# Mutating a minibinder against a DNA end protector protein

The target was a bacterial DNA end protector protein, or possibly one domain of it.

Target sequence: MASLFDTLQAGAFRAGVSPRTKESRLWFQKKVRDLSIPTRRKLMKDEALDVVKQPKIGDMMMYFYDPKMKKELPYYDKFPLTVMVQPAEGGFHGLNLHYLAPGVRARFLDELMALSPKNVTDSTRLARLRYNTLKGVTKFKEFKPCFKHYLMSQVNSNLVRVPMTEWEIAIFLPTEQFVKVKAQSVWRYSRKAYAS

Starting binder sequence: MKYKNFDENKLYKVLLFLVKQRLEEGDEDVTKDDFDFLVDNAEAVNEGDLKDENFEKIVEILAKFIGDKEEARKMLKEILKEMKER

Computed backbone of the complex, before any changes:
Amino acid sequence: MASLFDTLQAGAFRAGVSPRTKESRLWFQKKVRDLSIPTRRKLMKDEALDVVKQPKIGDMMMYFYDPKMKKELPYYDKFPLTVMVQPAEGGFHGLNLHYLAPGVRARFLDELMALSPKNVTDSTRLARLRYNTLKGVTKFKEFKPCFKHYLMSQVNSNLVRVPMTEWEIAIFLPTEQFVKVKAQSVWRYSRKAYAS
Amino acid sequence: MKYKNFDENKLYKVLLFLVKQRLEEGDEDVTKDDFDFLVDNAEAVNEGDLKDENFEKIVEILAKFIGDKEEARKMLKEILKEMKER
């Protein structure tokens, strides 16, 4: 079964692009830039992706979301790409990476991916390190705009977990669906929110 | 350091990344001296053993990103504790 992720990875392989390099990230950035907006619905119907009932700390997830207080929000994302940080009332807290410009997403995730489980035999220690990093990251001004409280009652789809092998592709897919403002403005506002 | 398996604290690396990002964007609150100071002290942080004056200077840099000096101090203490306990 060929998902969008599989198709893009195969394309990179045919182009001679080594995975998880600066070159691969530039290649994916160029390749996915013009993907159509209907791709979000296709991603959610890809039965090869892992559907979860409850997010686990450190999971990267895709889902449709309809905020309860949407009329009061200056803008929001209807299709979050969220790293789960911790349980919270009625749902969870997470980092919706769509609130960050793609370059920032990529650099942030490079540090997390350097702790890949394939090079560590003690998975409990690796999981604790990722959790401490995620909790610490929520304290930085640069990541406060992406730190969100998501209510399970307002999730309008399955929660689809993105496997770690697909994270590099997922962060570059133009799947953000901001309402009320354009994504580029969101990224500018996110940057200005922490400038003094 | 090419002969040593160096396992740096990820929050410290995030701080270095963010300092560099603000410098590249022309942010006036962050200086090249801030970045150089963090780089110069990376090895001491990795060993979990900072001199008090260097600790306080890193807290000041970190506070520019945390927005609360006491939260920044707590974070740096946790970083040092984790590195020392390895």

All structures and binding effects described here, however plausible, were computed rather than measured.

## 1. V14P and I66N

The starting design served as the first template, the design against which a variant was judged. Binder V14, in helix 1, rested against target F140, and binder I66, in helix 3, lay against target K139 and F140.

The V14P/I66N variant was predicted to bind far worse and was dropped. It could not be placed reliably on the target. Proline can disrupt the middle of a helix, and asparagine is a poor partner for an aromatic ring, so either mutation might have spoiled the packing around F140.

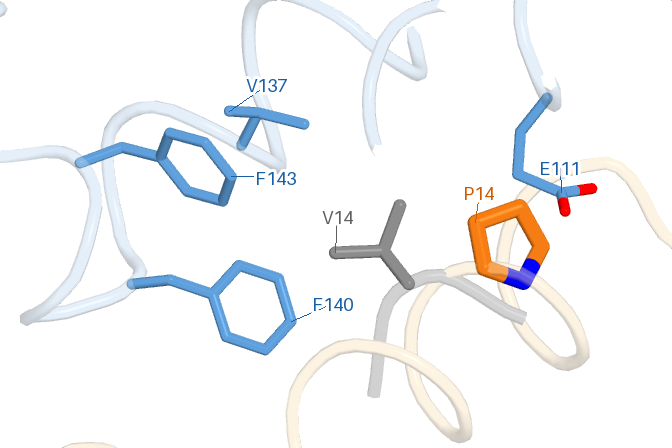
V14P, laid onto the template's pose near target E111, V137, F140 and F143, with the old side chain gray, the new one orange and target residues blue. In every panel, a dashed line is a polar contact in that particular model; the text counts only contacts that most of the models share.

## 2. R22K, E25D and R86Y

In binder helix 1, R22 formed a salt bridge with target E142 and touched Y194, while E25 paired with target R191. The binder's terminal R86 sat near a like charge, target R125.

Predicted affinity fell sharply, and the template stayed. With no trustworthy structure of the complex, the cause was unclear. R22K and E25D preserved charge but shortened the side chains, which may have strained their salt bridges.

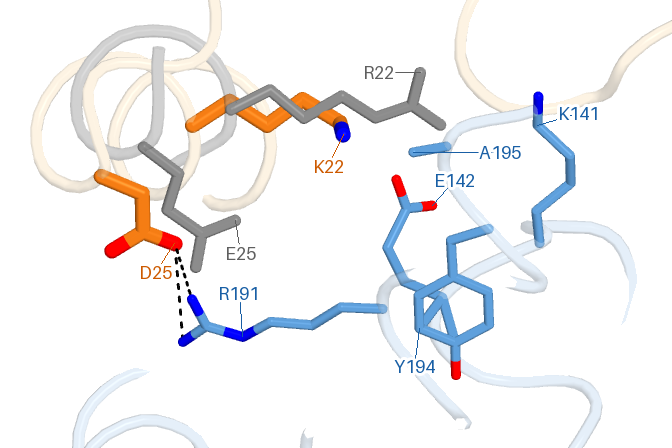
R22K and E25D near target K141, E142, R191, Y194 and A195.

## 3. L15I, F17L and F65W

In binder helix 1, L15 touched target F140, and F17 lay against target V104 and R107. Binder F65, in helix 3, contacted target F140 and E142 and made a backbone-to-backbone hydrogen bond with K141.

Together, these mutations were expected to weaken the complex greatly, and none was kept. The binding position became uncertain. All three residues stayed hydrophobic, so shape was the likelier problem: isoleucine branches near the backbone, leucine lacks a flat ring, and tryptophan needs more room.

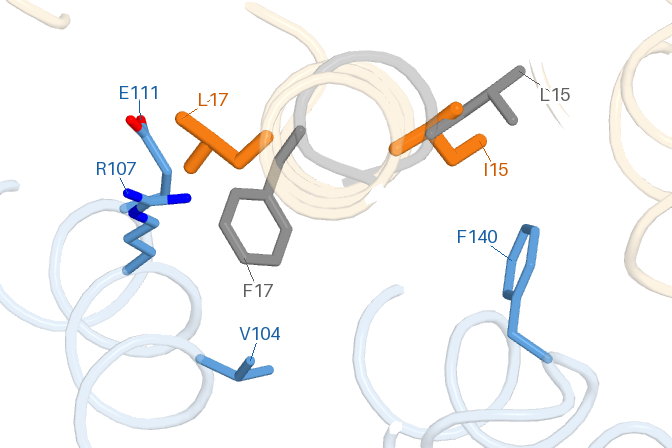
F17L and L15I near target V104, R107, E111 and F140.

## 4. D7E and L11E

Binder D7 sat in a loop and made no lasting contact with the target. Binder L11, in helix 1, nestled against target T133, G136 and V137.

The variant's modelled grip was far looser than before, so it was discarded. No dependable binding arrangement emerged. L11E was the more plausible cause, since burying a carboxylate against uncharged residues strips away its water without supplying an opposite charge.

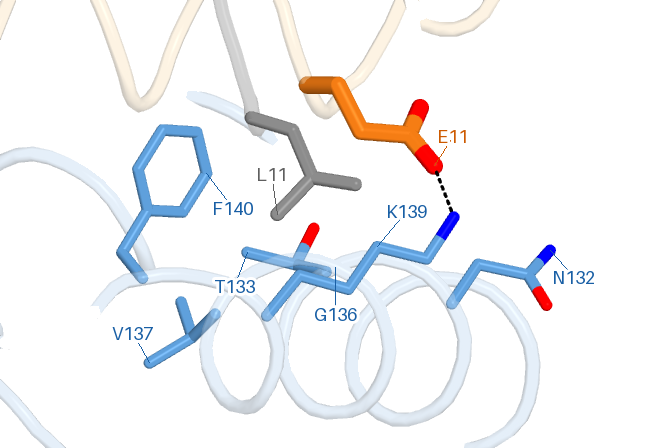
L11E near target N132, T133, G136, V137, K139 and F140.

## 5. I66E and E82D

Binder I66 covered target K139 and F140, and binder E82, in helix 4, formed a hydrogen bond with target N132.

The pair appeared highly unfavorable to predicted binding and was rejected. The binder's placement was again unresolved. Although glutamate might pair with K139, it would also put a charge beside the F140 ring, and the shorter D82 may have fallen short of N132.

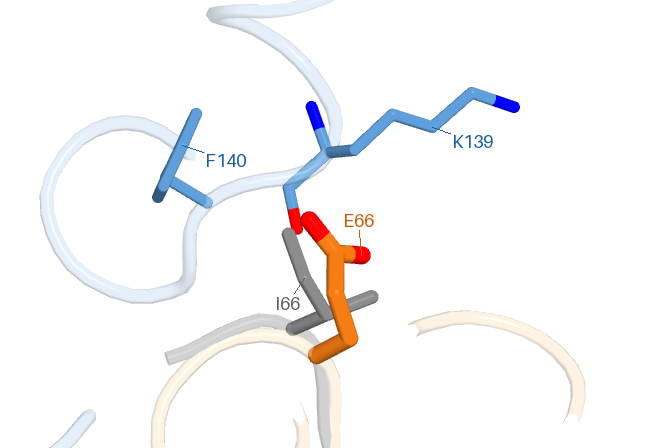
I66E, laid onto the template's pose beside target K139 and F140.

## 6. K13N and L15F

Both positions lay in binder helix 1. K13 formed a salt bridge with target E111, and L15 touched target F140.

For this variant, the interface was predicted to bind better, and it became the template. N13 still touched E111 without the salt bridge, and F15 kept the contact with F140. Binder L11 traded target T133 for F140, while binder F6 reached target V120 and R125.

An aromatic neighbor may have enclosed F140 more fully, though the two mutations were not tested separately. The salt bridge at position 13 was evidently dispensable.

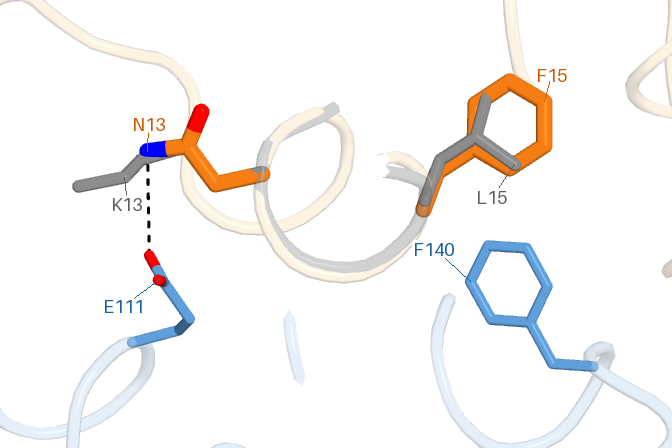
K13N and L15F with target E111 and F140.

## 7. F17Y and E47K

Binder F17 lay across target V104 and R107. Binder E47, in helix 2, had no consistent partner on the target.

Computed affinity improved, and both mutations entered the template. Y17 kept the ring's contacts, also touched target G103 and formed a hydrogen bond with its backbone. K47 stayed out of the interface. Binder F6 lost its contacts with target V120 and R125, and binder E25 lost a hydrogen bond to target Y194.

Tyrosine plausibly helped by adding a polar anchor while preserving the packing, but an indirect effect of the charge reversal at position 47 could not be excluded.

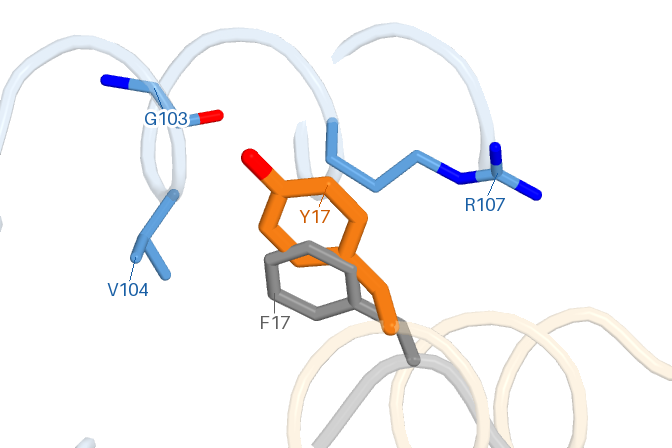
F17Y with target G103, V104 and R107.

## 8. E25Q and M75S

Binder E25 formed a salt bridge with target R191. Binder M75, in helix 4, lay against target G136, K139 and F140.

These mutations were expected to weaken the complex and were not carried forward. Q25 still touched R191 but had no charge to pair with it, and S75 only grazed K139. New salt bridges from binder E8 to target R125 and from binder E82 to target R128 apparently did not compensate. The lost charge pair, the lost hydrophobic cover over F140, or both could have been responsible.

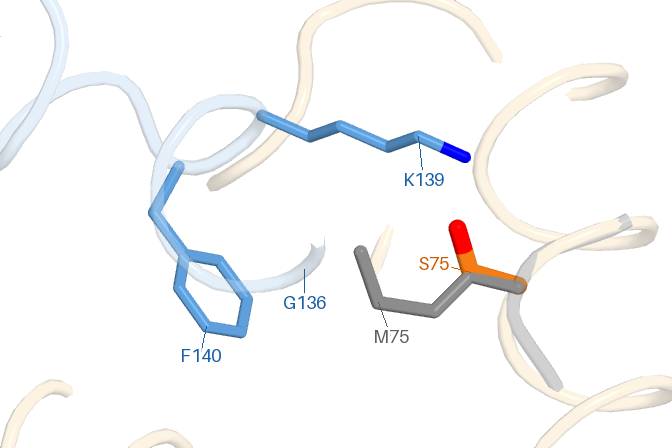
M75S near target G136, K139 and F140.

## 9. K10Y and L11F

In binder helix 1, K10 touched target E111 and L115, and L11 contacted target G136, V137 and F140.

The variant's predicted hold on the target was much looser, and the template stood. Y10 spread further, adding target L112 and T133, but F11 lost V137. Binder L65's predecessor was not mutated here, yet this residue, F65, gained a contact with F140, while binder M75, E25 and E82 lost packing against target F140, R191 and L129, respectively. The bulky rings may have shifted the binder, so that broader contact at one position came at a cost elsewhere.

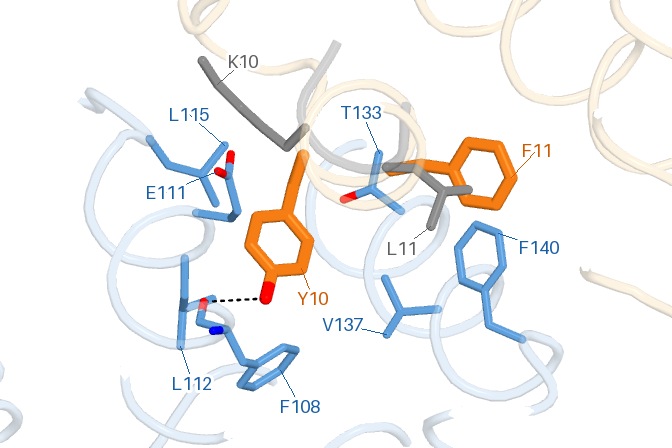
K10Y and L11F among target F108, E111, L112, L115, T133, V137 and F140.

## 10. D7E and V14N

Binder D7 remained out of regular contact with the target. Binder V14 sat among target E111, V137, F140 and F143.

This combination seemed strongly unfavorable to modelled binding and was set aside. E7 found no stable partner, while N14 lost F140 and only brushed target F108, E111, V137 and F143. A few contacts appeared elsewhere, including a salt bridge from binder E71 to target K139. The likely problem was a polar amide in a largely hydrophobic pocket that valine had filled.

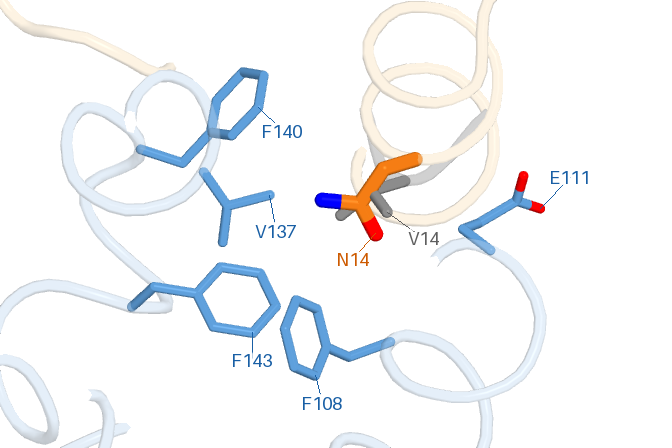
V14N among target F108, E111, V137, F140 and F143.

## 11. K10P, R22Y and F65L

Binder K10 touched target E111 and L115, and binder R22 formed a salt bridge with target E142. Binder F65 contacted E142 and bonded through its backbone to target K141.

The triple variant was predicted to bind better and became the template. P10 rested against target L115 and T133. Y22 formed a hydrogen bond with E142 and leaned on target R191, while L65 touched F140 and kept the backbone bond. Nearby contacts shifted: binder L11 exchanged F140 for T133, L18 exchanged F143 for V104, V14 left E111, and E71 paired with K139.

Proline is usually tolerated near the start of a helix, which may explain its fit at position 10, and tyrosine offered both a hydrogen bond and a packing surface. No one mutation could be credited.

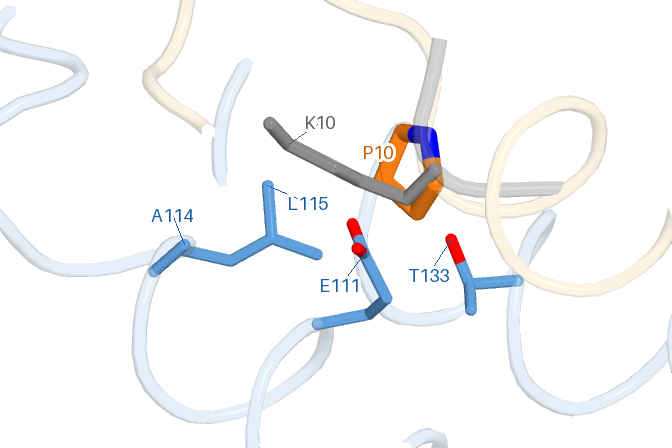
K10P near target E111, A114, L115 and T133.

## 12. L11F and N13Y

Binder L11 lay against target T133, G136 and V137, and binder N13 now formed a hydrogen bond with target E111.

Predicted affinity dropped steeply, and neither mutation was kept. The complex could not be modelled with any certainty. Both variants containing L11F had fared badly, suggesting too little room for a ring there, although the larger Y13 could also have interfered.

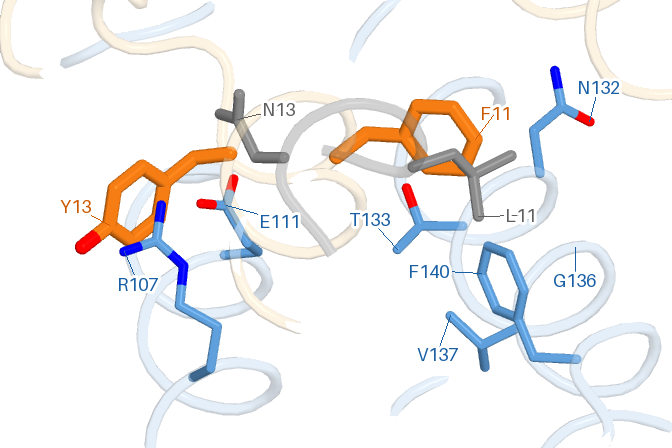
L11F and N13Y, laid onto the template's pose near target R107, E111, T133, G136, V137 and F140.

## 13. Y17K, L62I and I66M

Binder Y17 bonded to the backbone of target G103 and covered V104 and R107. In binder helix 3, L62 touched target F140, and I66 touched K139 and F140.

The three mutations were expected to weaken the complex severely and were discarded. No convincing placement was found. Lysine removed the ring and brought a positive charge toward R107, a plausible penalty. The two milder substitutions may also have disturbed the fit around F140.

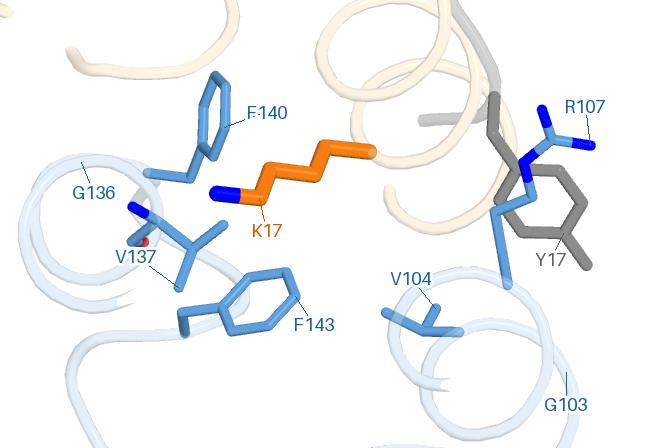
Y17K, laid onto the template's pose, with target residues including G103, V104, R107 and F140.

## 14. P10R and E82M

Binder P10 touched target L115 and T133. Binder E82 formed a salt bridge with target R128 and rested against L129.

The variant's computed grip was looser than before, so the template was retained. R10 formed a salt bridge with target E111 and touched A114 and L115, but left T133. M82 lay against R128 and L129 without the charge pair, and its backbone bonded to target R125. Binder E8 gained contacts, including a salt bridge with R125, while binder L11, Y17 and L18 lost packing against target T133, G103 and V104, respectively. The new charge pairs perhaps failed to offset poorer seating of helix 1 and the lost bridge to R128.

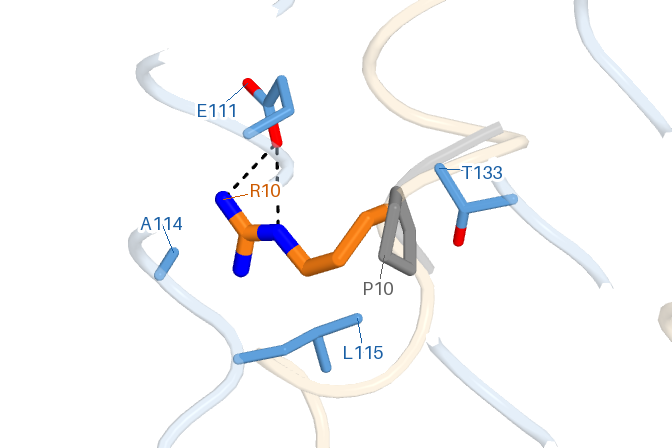
P10R near target E111, A114, L115 and T133.

## 15. N13H and Y22E

Binder N13 formed a hydrogen bond with target E111. Binder Y22 formed one with target E142 and touched R191.

In the predictions, this pair proved very unfavorable to binding, and it was rejected. H13 touched E111 without the hydrogen bond, and E22 made no lasting contact. Binder L11 lost target T133, and binder V14 lost V137 and F140. Repulsion between E22 and E142 may have added to the loss of both hydrogen bonds and loosened helix 1.

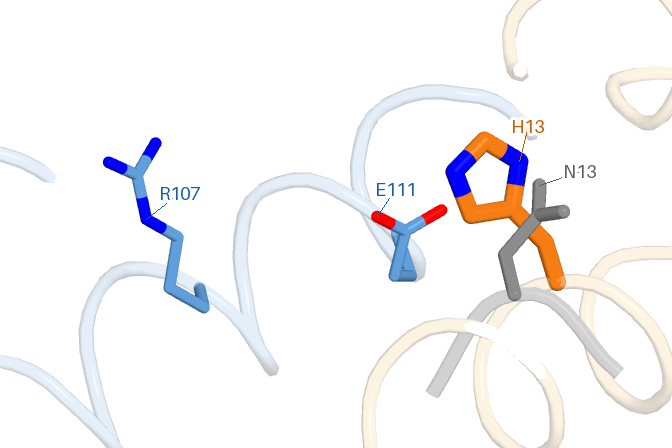
N13H beside target R107 and E111.

## The final design

The best design was variant 11, which carried K10P, K13N, L15F, F17Y, R22Y, E47K and F65L. It was predicted to bind far better than the starting design, and its interface was modelled with confidence.

Final binder sequence: MKYKNFDENPLYNVFLYLVKQYLEEGDEDVTKDDFDFLVDNAEAVNKGDLKDENFEKIVEILAKLIGDKEEARKMLKEILKEMKER

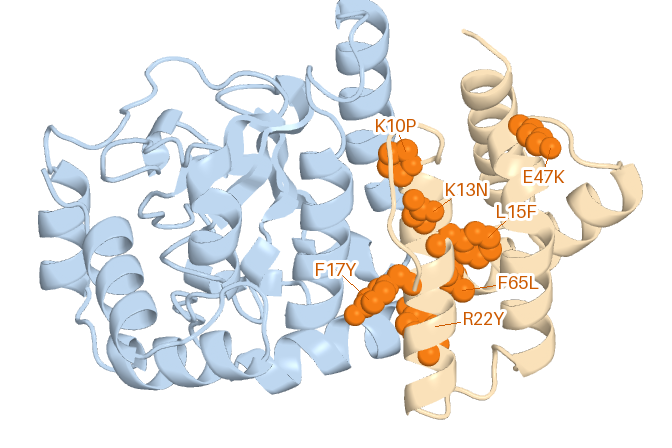
The final complex, with the target pale blue, the binder pale orange and side chains that differ from the start as orange spheres.

## What the predictions favored

Because every variant combined mutations, preferences at single positions remained inferences. Above all, the predictions favored close hydrophobic packing on and around target F140, supplied by binder V14, F15, L18, L62, L65, I66 and M75. Beside it, target T133, G136 and V137 suited leucine at binder position 11, and compact proline at position 10 fitted against target L115 and T133.

At the edges, the favored design had tyrosine at binder position 17, covering target V104 and R107 and bonding to the G103 backbone. Binder N13 and Y22 supplied neutral hydrogen-bond donors for target E111 and E142, and the backbone at position 65 bonded to target K141. Binder glutamates 25, 71 and 82 paired with target R191, K139 and R128, respectively.

The predictions disfavored variants with polar or charged side chains at binder positions 11, 14, 66 or 75, proline at 14, a ring at 11, no ring at 17, or an acid at 22 facing target E142. Even conservative swaps around F140 appeared in poorly rated variants, and extra salt bridges did not rescue predicted binding when the hydrophobic fit had been disturbed.